# Mutating a minibinder against isopentenyl-diphosphate delta-isomerase

The target is isopentenyl-diphosphate delta-isomerase.

Target sequence: MEEKVILVDEQDQEIGEGEKMDVHREGRLHRSFSIFIFNSKGEMLLQKRAKSKYHSGGLWTNACCGHPHPGEKTQEAAVRRLKEEMGFDCELQEILQFTYKVKLDHGLWEHEVDHTFRGVYDGEIHPNPDEADDFKWVGRITLLQDVREHPNHYTEWFKIALERVFDRTSLQL

Starting binder sequence: QFLKKVEKVMIEQGFSESERKAGIKKLIKMEKAGEIYFPIGDSAADNKKAIKEAVKLAKKKMKQ

All structures and effects on binding described here are computed predictions, and none has been measured.

## Round 1: Glu31His

What does Glu31His, in the binder's second helix, do to the starting design?

It is predicted to be severely damaging, so the starting design remains the baseline. Binder Glu31 lies against target Gly139 and Ile141 and hydrogen-bonds to the backbone of Arg140, Ile141 and Thr142, as well as the Thr142 side chain. With histidine, no reliable binding pose emerges. A carboxylate can accept several hydrogen bonds at once, an arrangement that histidine probably cannot reproduce.

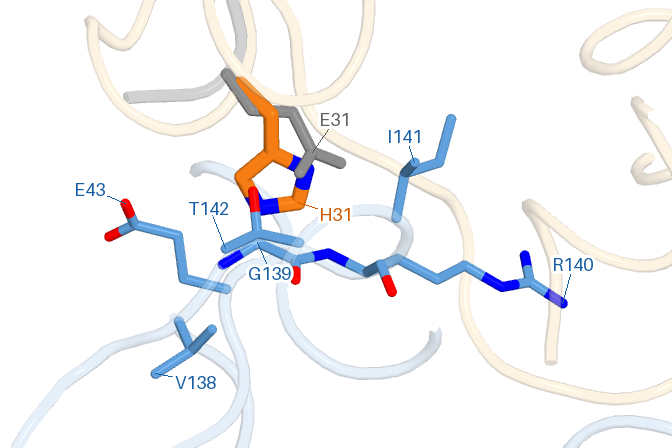
Glu31His is overlaid on the baseline pose near target Gly139 to Thr142, with the old side chain gray, the new one orange and target residues blue. Only one of the repeated predictions is pictured each time, with dashes for its possible hydrogen bonds; the description keeps to bonds found in a majority of the models.

## Round 2: Phe2Trp + Ile28Leu + Asn47Thr

How does Phe2Trp + Ile28Leu + Asn47Thr fare, with one mutation in each helix?

It underperforms badly in silico. In the baseline, binder Phe2 rests on target Arg140, Ile141 and Leu144, binder Ile28 meets target Ile141, Thr142 and Gln145, and binder Asn47 hydrogen-bonds to target Arg140. The variant cannot be placed reliably. Tryptophan may be too bulky, but any of the three mutations could be responsible.

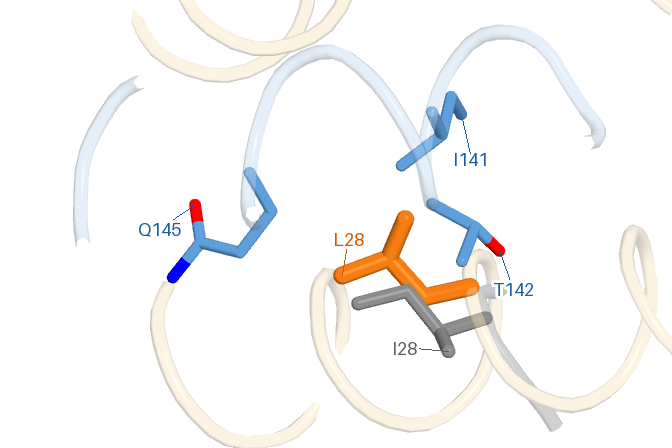
Ile28Leu is overlaid on the baseline pose beside target Ile141, Thr142 and Gln145.

## Round 3: Leu3Phe

What follows when Leu3Phe adds an aromatic ring to the first helix?

The mutation is predicted to be highly damaging. Binder Leu3 nestles among Leu144, Gln145 and Arg148 on a target helix, whereas the variant has no dependable pose. Both side chains are hydrophobic, so the likely difficulty is the ring's size and shape.

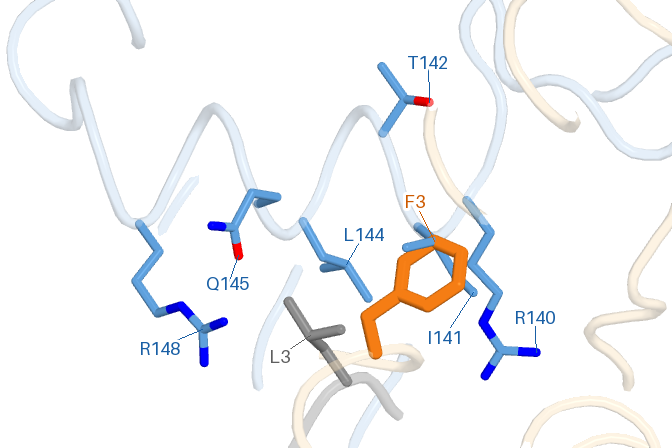
Leu3Phe is superimposed on the baseline near target Leu144, Gln145 and Arg148.

## Round 4: Ile40Trp

How does the binder respond to Ile40Trp, in the loop after its second helix?

It underperforms by a wide margin in silico. Binder Ile40 makes hydrophobic contact with target Phe38 and Phe166. Tryptophan can pair well with aromatic neighbors, yet here the binding mode becomes uncertain, suggesting too little room for its double ring.

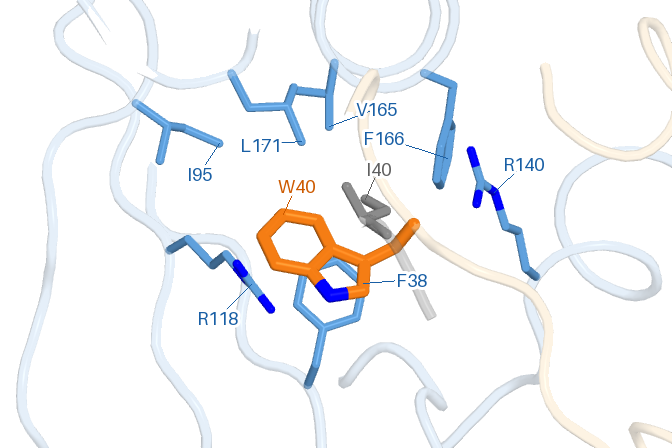
Ile40Trp is laid over the baseline pose near target Phe38, Arg118 and Phe166.

## Round 5: Leu3Glu + Lys5Arg + Ile28Ser

What is the effect of the more polar combination Leu3Glu + Lys5Arg + Ile28Ser?

It is predicted to be very damaging. Binder Leu3 and Ile28 cover the target helix between Ile141 and Arg148, while binder Lys5 has no lasting contact. No convincing complex forms with the variant. Glutamate and serine plausibly remove needed hydrophobic surface, although the mutations' effects cannot be separated.

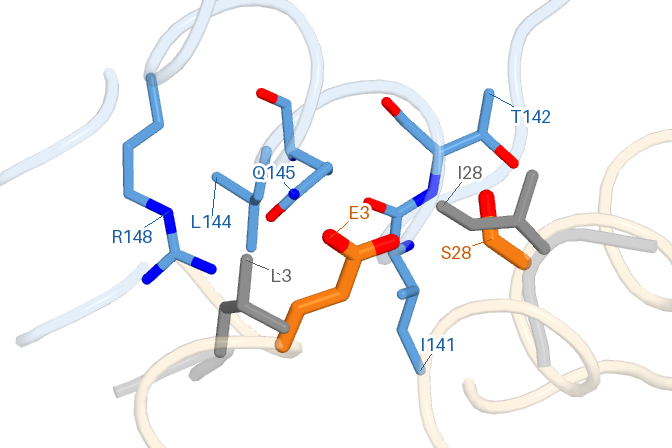
Leu3Glu and Ile28Ser are overlaid on the baseline beside target Ile141, Leu144, Gln145 and Arg148.

## Round 6: Glu31Tyr

How does Glu31Tyr, which exchanges a carboxylate for a phenol, compare with the baseline?

In silico it greatly underperforms, and its position on the target is unresolved. Tyrosine's lone hydroxyl, at the tip of a large ring, seems unable to replace glutamate's hydrogen bonds to target Arg140, Ile141 and Thr142. Together with Glu31His, this suggests that hydrogen-bonding ability alone is insufficient here.

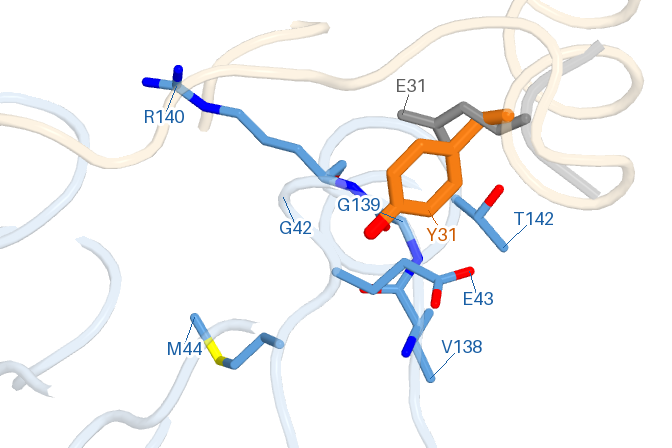
Glu31Tyr is set on the baseline pose near target Gly139, Arg140 and Thr142.

## Round 7: Phe2Tyr + Leu3Phe + Leu27Ala

What happens when Phe2Tyr + Leu3Phe + Leu27Ala enlarges two side chains and shrinks another?

The set is predicted to be strongly damaging, with no trustworthy pose. Binder Phe2 and Leu27 both touch target Ile141 in the baseline, and binder Leu3 meets target Leu144. Leu3Phe is damaging alone in the predictions and may suffice to explain this result, leaving the other two mutations unjudged.

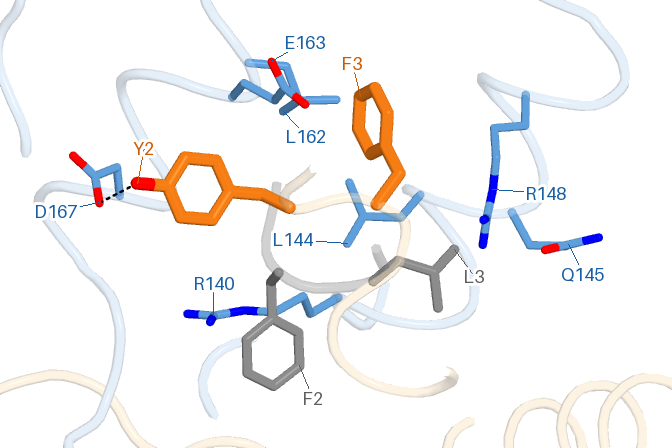
Phe2Tyr and Leu3Phe are shown with target Arg140, Leu144, Gln145 and Arg148.

## Round 8: Ile28Val + Glu31Asp + Tyr37Ser

How do the smaller side chains of Ile28Val + Glu31Asp + Tyr37Ser perform?

They underperform heavily in silico. Binder Ile28 and Glu31 normally meet target Ile141 and Thr142, and binder Tyr37 leans on target Lys41. The variant finds no clear placement. Aspartate keeps the charge but may fall short of the target backbone, and reduced packing at the other two positions could also contribute.

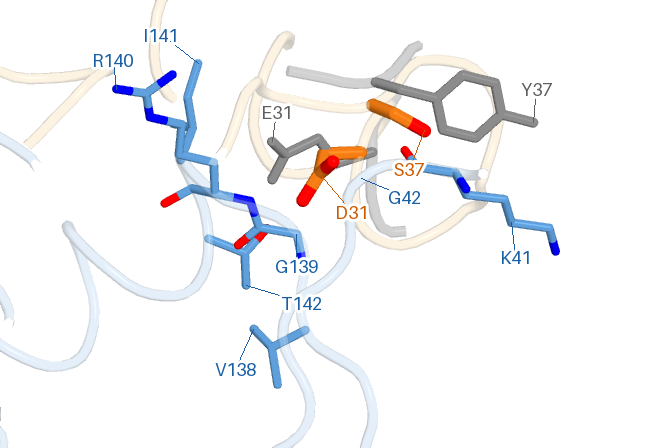
Glu31Asp and Tyr37Ser are superimposed on the baseline near target Lys41 and Gly139 to Thr142.

## Round 9: Gly41Gln

What comes of giving a loop glycine a side chain with Gly41Gln?

The mutation is predicted to be highly advantageous, and this variant becomes the baseline. Binder Gly41 has no persistent target contact, whereas Gln41 forms a main-chain hydrogen bond with the backbone of target Phe166. Because that bond does not use the new side chain, the benefit may come from restricting a flexible loop to a suitable shape.

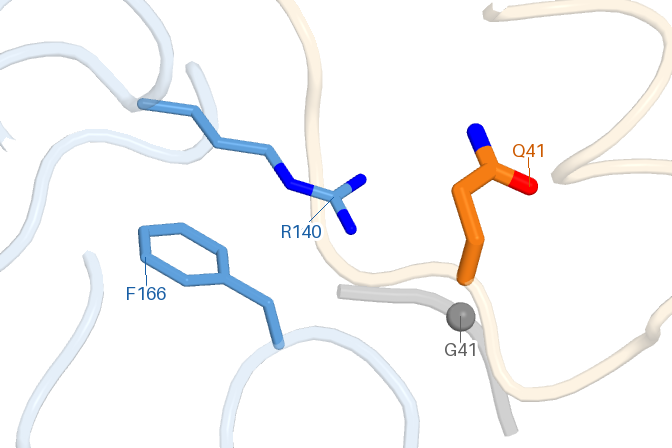
Gly41Gln is shown beside target Arg140 and Phe166.

## Round 10: Asp42Leu

With Gln41 in place, what does the neighboring mutation Asp42Leu do?

It underperforms sharply in silico and is dropped. Although close to the like-charged target Asp167, binder Asp42 forms salt bridges with target Arg118 and Arg168 and hydrogen-bonds to the Arg168 backbone. Leucine only grazes Arg168, and binder Phe2 also loses contact with target Leu144. Losing these attractions apparently outweighs any relief from repulsion.

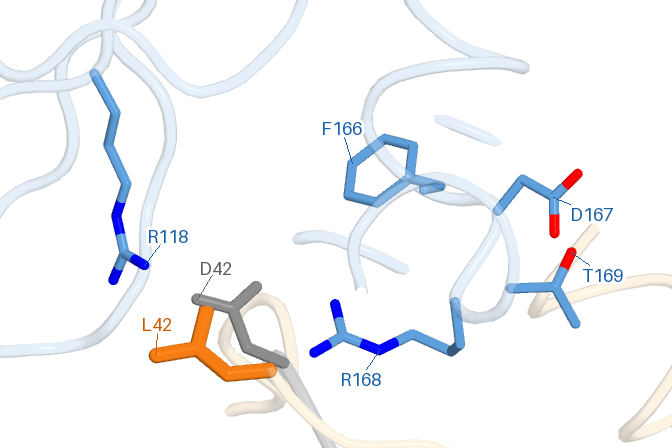
Asp42Leu appears with target Arg118, Asp167 and Arg168.

## Round 11: Glu7Asn + Ile28Val + Ile40Val

Where does Glu7Asn + Ile28Val + Ile40Val stand against the baseline?

It is predicted to be severely damaging, and its pose is uncertain. Asparagine cannot preserve the salt bridge from binder Glu7, in the first helix, to target Arg148. The valines each remove a carbon, one facing target Ile141, Thr142 and Gln145, the other target Phe38 and Arg118. Lost charge, thinner packing or both may be responsible.

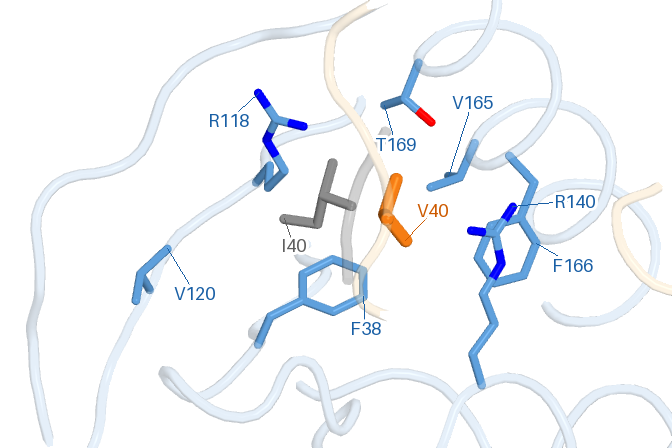
Ile40Val is shown near target Phe38, Arg118 and Phe166.

## Round 12: Leu3Ile + Glu7Tyr + Ile40Leu

What results from Leu3Ile + Glu7Tyr + Ile40Leu, two isomer swaps and a new ring?

The variant underperforms drastically in silico and has no well-defined pose. Tyrosine removes the charge that pairs with target Arg148, while the swaps alter the branching against target Leu144 and Phe38. The loss of binder Glu7, shared with the previous round, is a possible cause, but neither round isolates it.

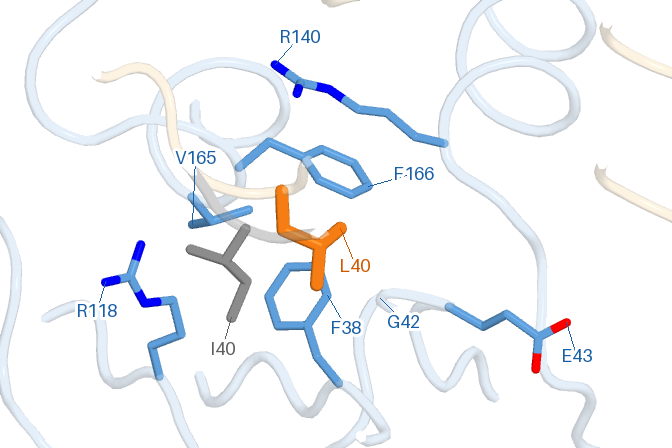
Ile40Leu is overlaid on the baseline pose near target Phe38, Arg118 and Phe166.

## Round 13: Lys5Ile + Ile40Val + Asn47Ile

How does Lys5Ile + Ile40Val + Asn47Ile fare, with its two new helical isoleucines?

It outperforms the baseline in silico and replaces it. The pose shifts, and binder Ile5 and Ile47 both meet target Leu173. Previously, Lys5 had no stable partner and Asn47 hydrogen-bonded to target Arg140 and Asp167. Binder Val40 keeps the contact with target Phe38 and trades Arg118 for Thr169, while binder Ala44 reaches target Gln172.

In exchange, binder Leu3, Phe38 and Asp42 lose their respective interactions with target Arg148, Arg140 and Arg118. A hydrophobic cluster around Leu173 plausibly more than compensates, though no single mutation can take the credit.

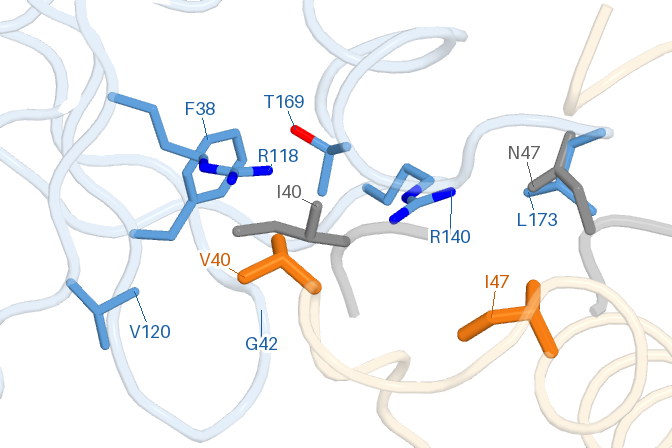
Ile40Val and Asn47Ile appear with target Phe38, Arg140, Thr169 and Leu173.

## Round 14: Ala44Val

What does Ala44Val, in the third helix, do to this baseline?

It is predicted to be damaging, so alanine stays. Binder Ala44 sits against target Gln172 and Leu173, whereas valine meets Leu171 instead. Binder Ile47 loses target Leu173, and binder Glu7 loses its salt bridge to target Arg148, although binder Leu3 regains contact with that arginine. The branched side chain may push the target's tail out of position.

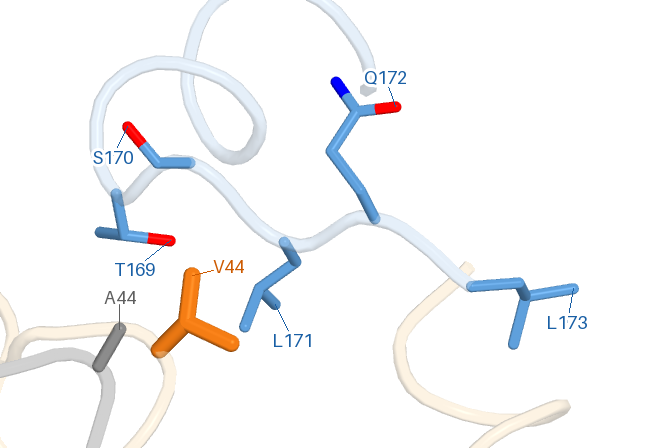
Ala44Val is shown beside target Leu171, Gln172 and Leu173.

## Round 15: Glu31Lys + Tyr37Phe + Phe38Leu

What is the effect of Glu31Lys + Tyr37Phe + Phe38Leu, which includes a charge reversal?

The combination is predicted to be very damaging, with no reliable binding mode. In the baseline, binder Tyr37 rests on target Lys41, while binder Phe38 makes a backbone hydrogen bond with that lysine and touches target Ile141. Binder Lys31 is a likely cause, since its side chain cannot accept glutamate's hydrogen bonds, but the loop mutations may contribute.

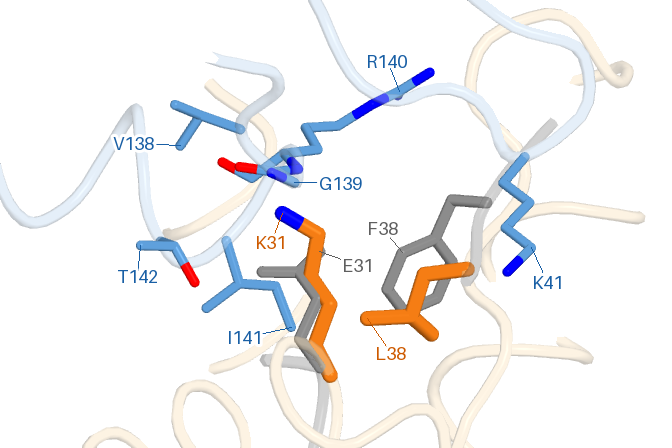
Glu31Lys and Phe38Leu are laid over the baseline near target Lys41, Arg140, Ile141 and Thr142.

## Round 16: Phe2Tyr + Leu3Ile + Ile24Leu

How does the chemically conservative set Phe2Tyr + Leu3Ile + Ile24Leu compare?

It underperforms by a large margin in silico. Binder Tyr2 retains target Arg140 and Leu144 but loses Ile141 and Leu173. Binder Ile3 trades target Gln145 for Arg148, while binder Leu24 still meets Gln145. Binder Val40, Ala44 and Ile47 also lose target Thr169, Gln172 and Leu173, respectively. Together, these small changes appear to loosen the cluster around the target's tail.

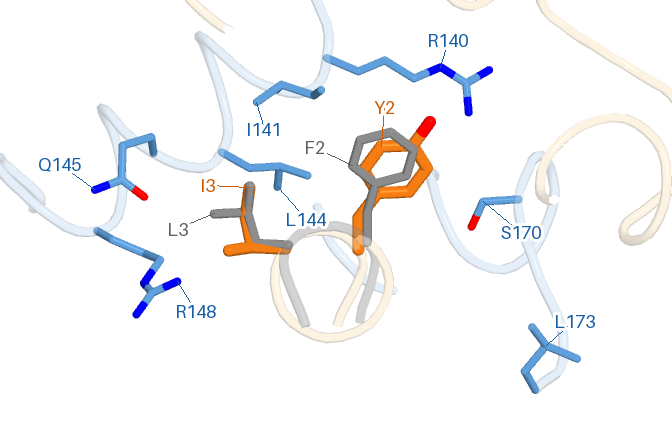
Phe2Tyr and Leu3Ile appear with target Arg140, Ile141, Leu144, Arg148 and Leu173.

## Round 17: Phe2Trp + Lys32Leu + Val40Trp

What happens when Phe2Trp + Lys32Leu + Val40Trp adds hydrophobic surface?

It is predicted to be highly damaging, and the baseline stands. Binder Phe2 fits among target Arg140, Ile141, Leu144 and Leu173, binder Val40 meets target Phe38 and Thr169, and binder Lys32 merely brushes target Thr142. The variant cannot be positioned with confidence. Crowding by either tryptophan would be consistent with rounds 2 and 4.

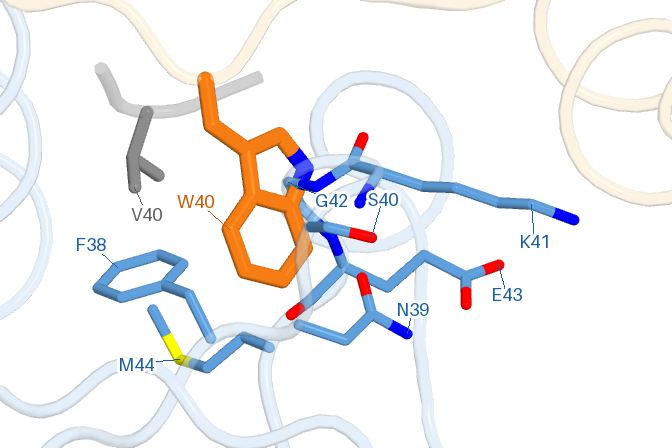
Val40Trp is superimposed on the baseline near target Phe38, Lys41 and Gly42.

## The design with Lys5Ile + Ile40Val + Gly41Gln + Asn47Ile

The best design overall has this sequence: QFLKIVEKVMIEQGFSESERKAGIKKLIKMEKAGEIYFPVQDSAADIKKAIKEAVKLAKKKMKQ

It carries the mutations from rounds 9 and 13, greatly outperforms the starting design in silico and has a confidently predicted interface.

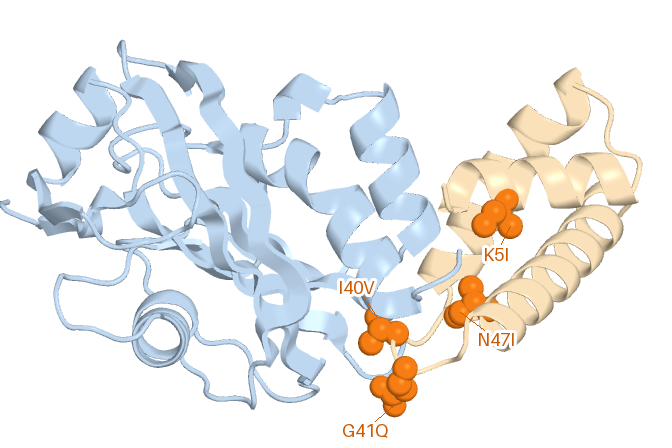
The whole final complex shows the target in pale blue, the binder in pale orange and the side chains that differ from the start as orange spheres.

## What this target wants from a binder

The predictions favor glutamate at binder position 31, accepting hydrogen bonds from the target backbone at Arg140 to Thr142. Around it, they favor closely fitted hydrophobic side chains along the target helix from Arg140 to Gln145, supplied by binder Phe2, Leu3, Ile24, Leu27 and Ile28. Binder Glu7 adds a salt bridge to target Arg148. Of these binder positions, only 3 and 31 are tested alone.

In the binder loop, the favored design keeps Tyr37 and Phe38 beside target Lys41 and a compact branched residue at position 40 against target Phe38. Glutamine is preferred to glycine at position 41, and aspartate to leucine at 42, although neither shows a steady contact in the final pose. The predictions also favor binder Ile5 and Ile47, introduced together with Val40, joining a small Ala44 around target Leu173.

They disfavor aromatic replacements for binder Glu31, phenylalanine at position 3, tryptophan at 40 and valine at 44. Even conservative mutations deserve caution when several fall within the interface together.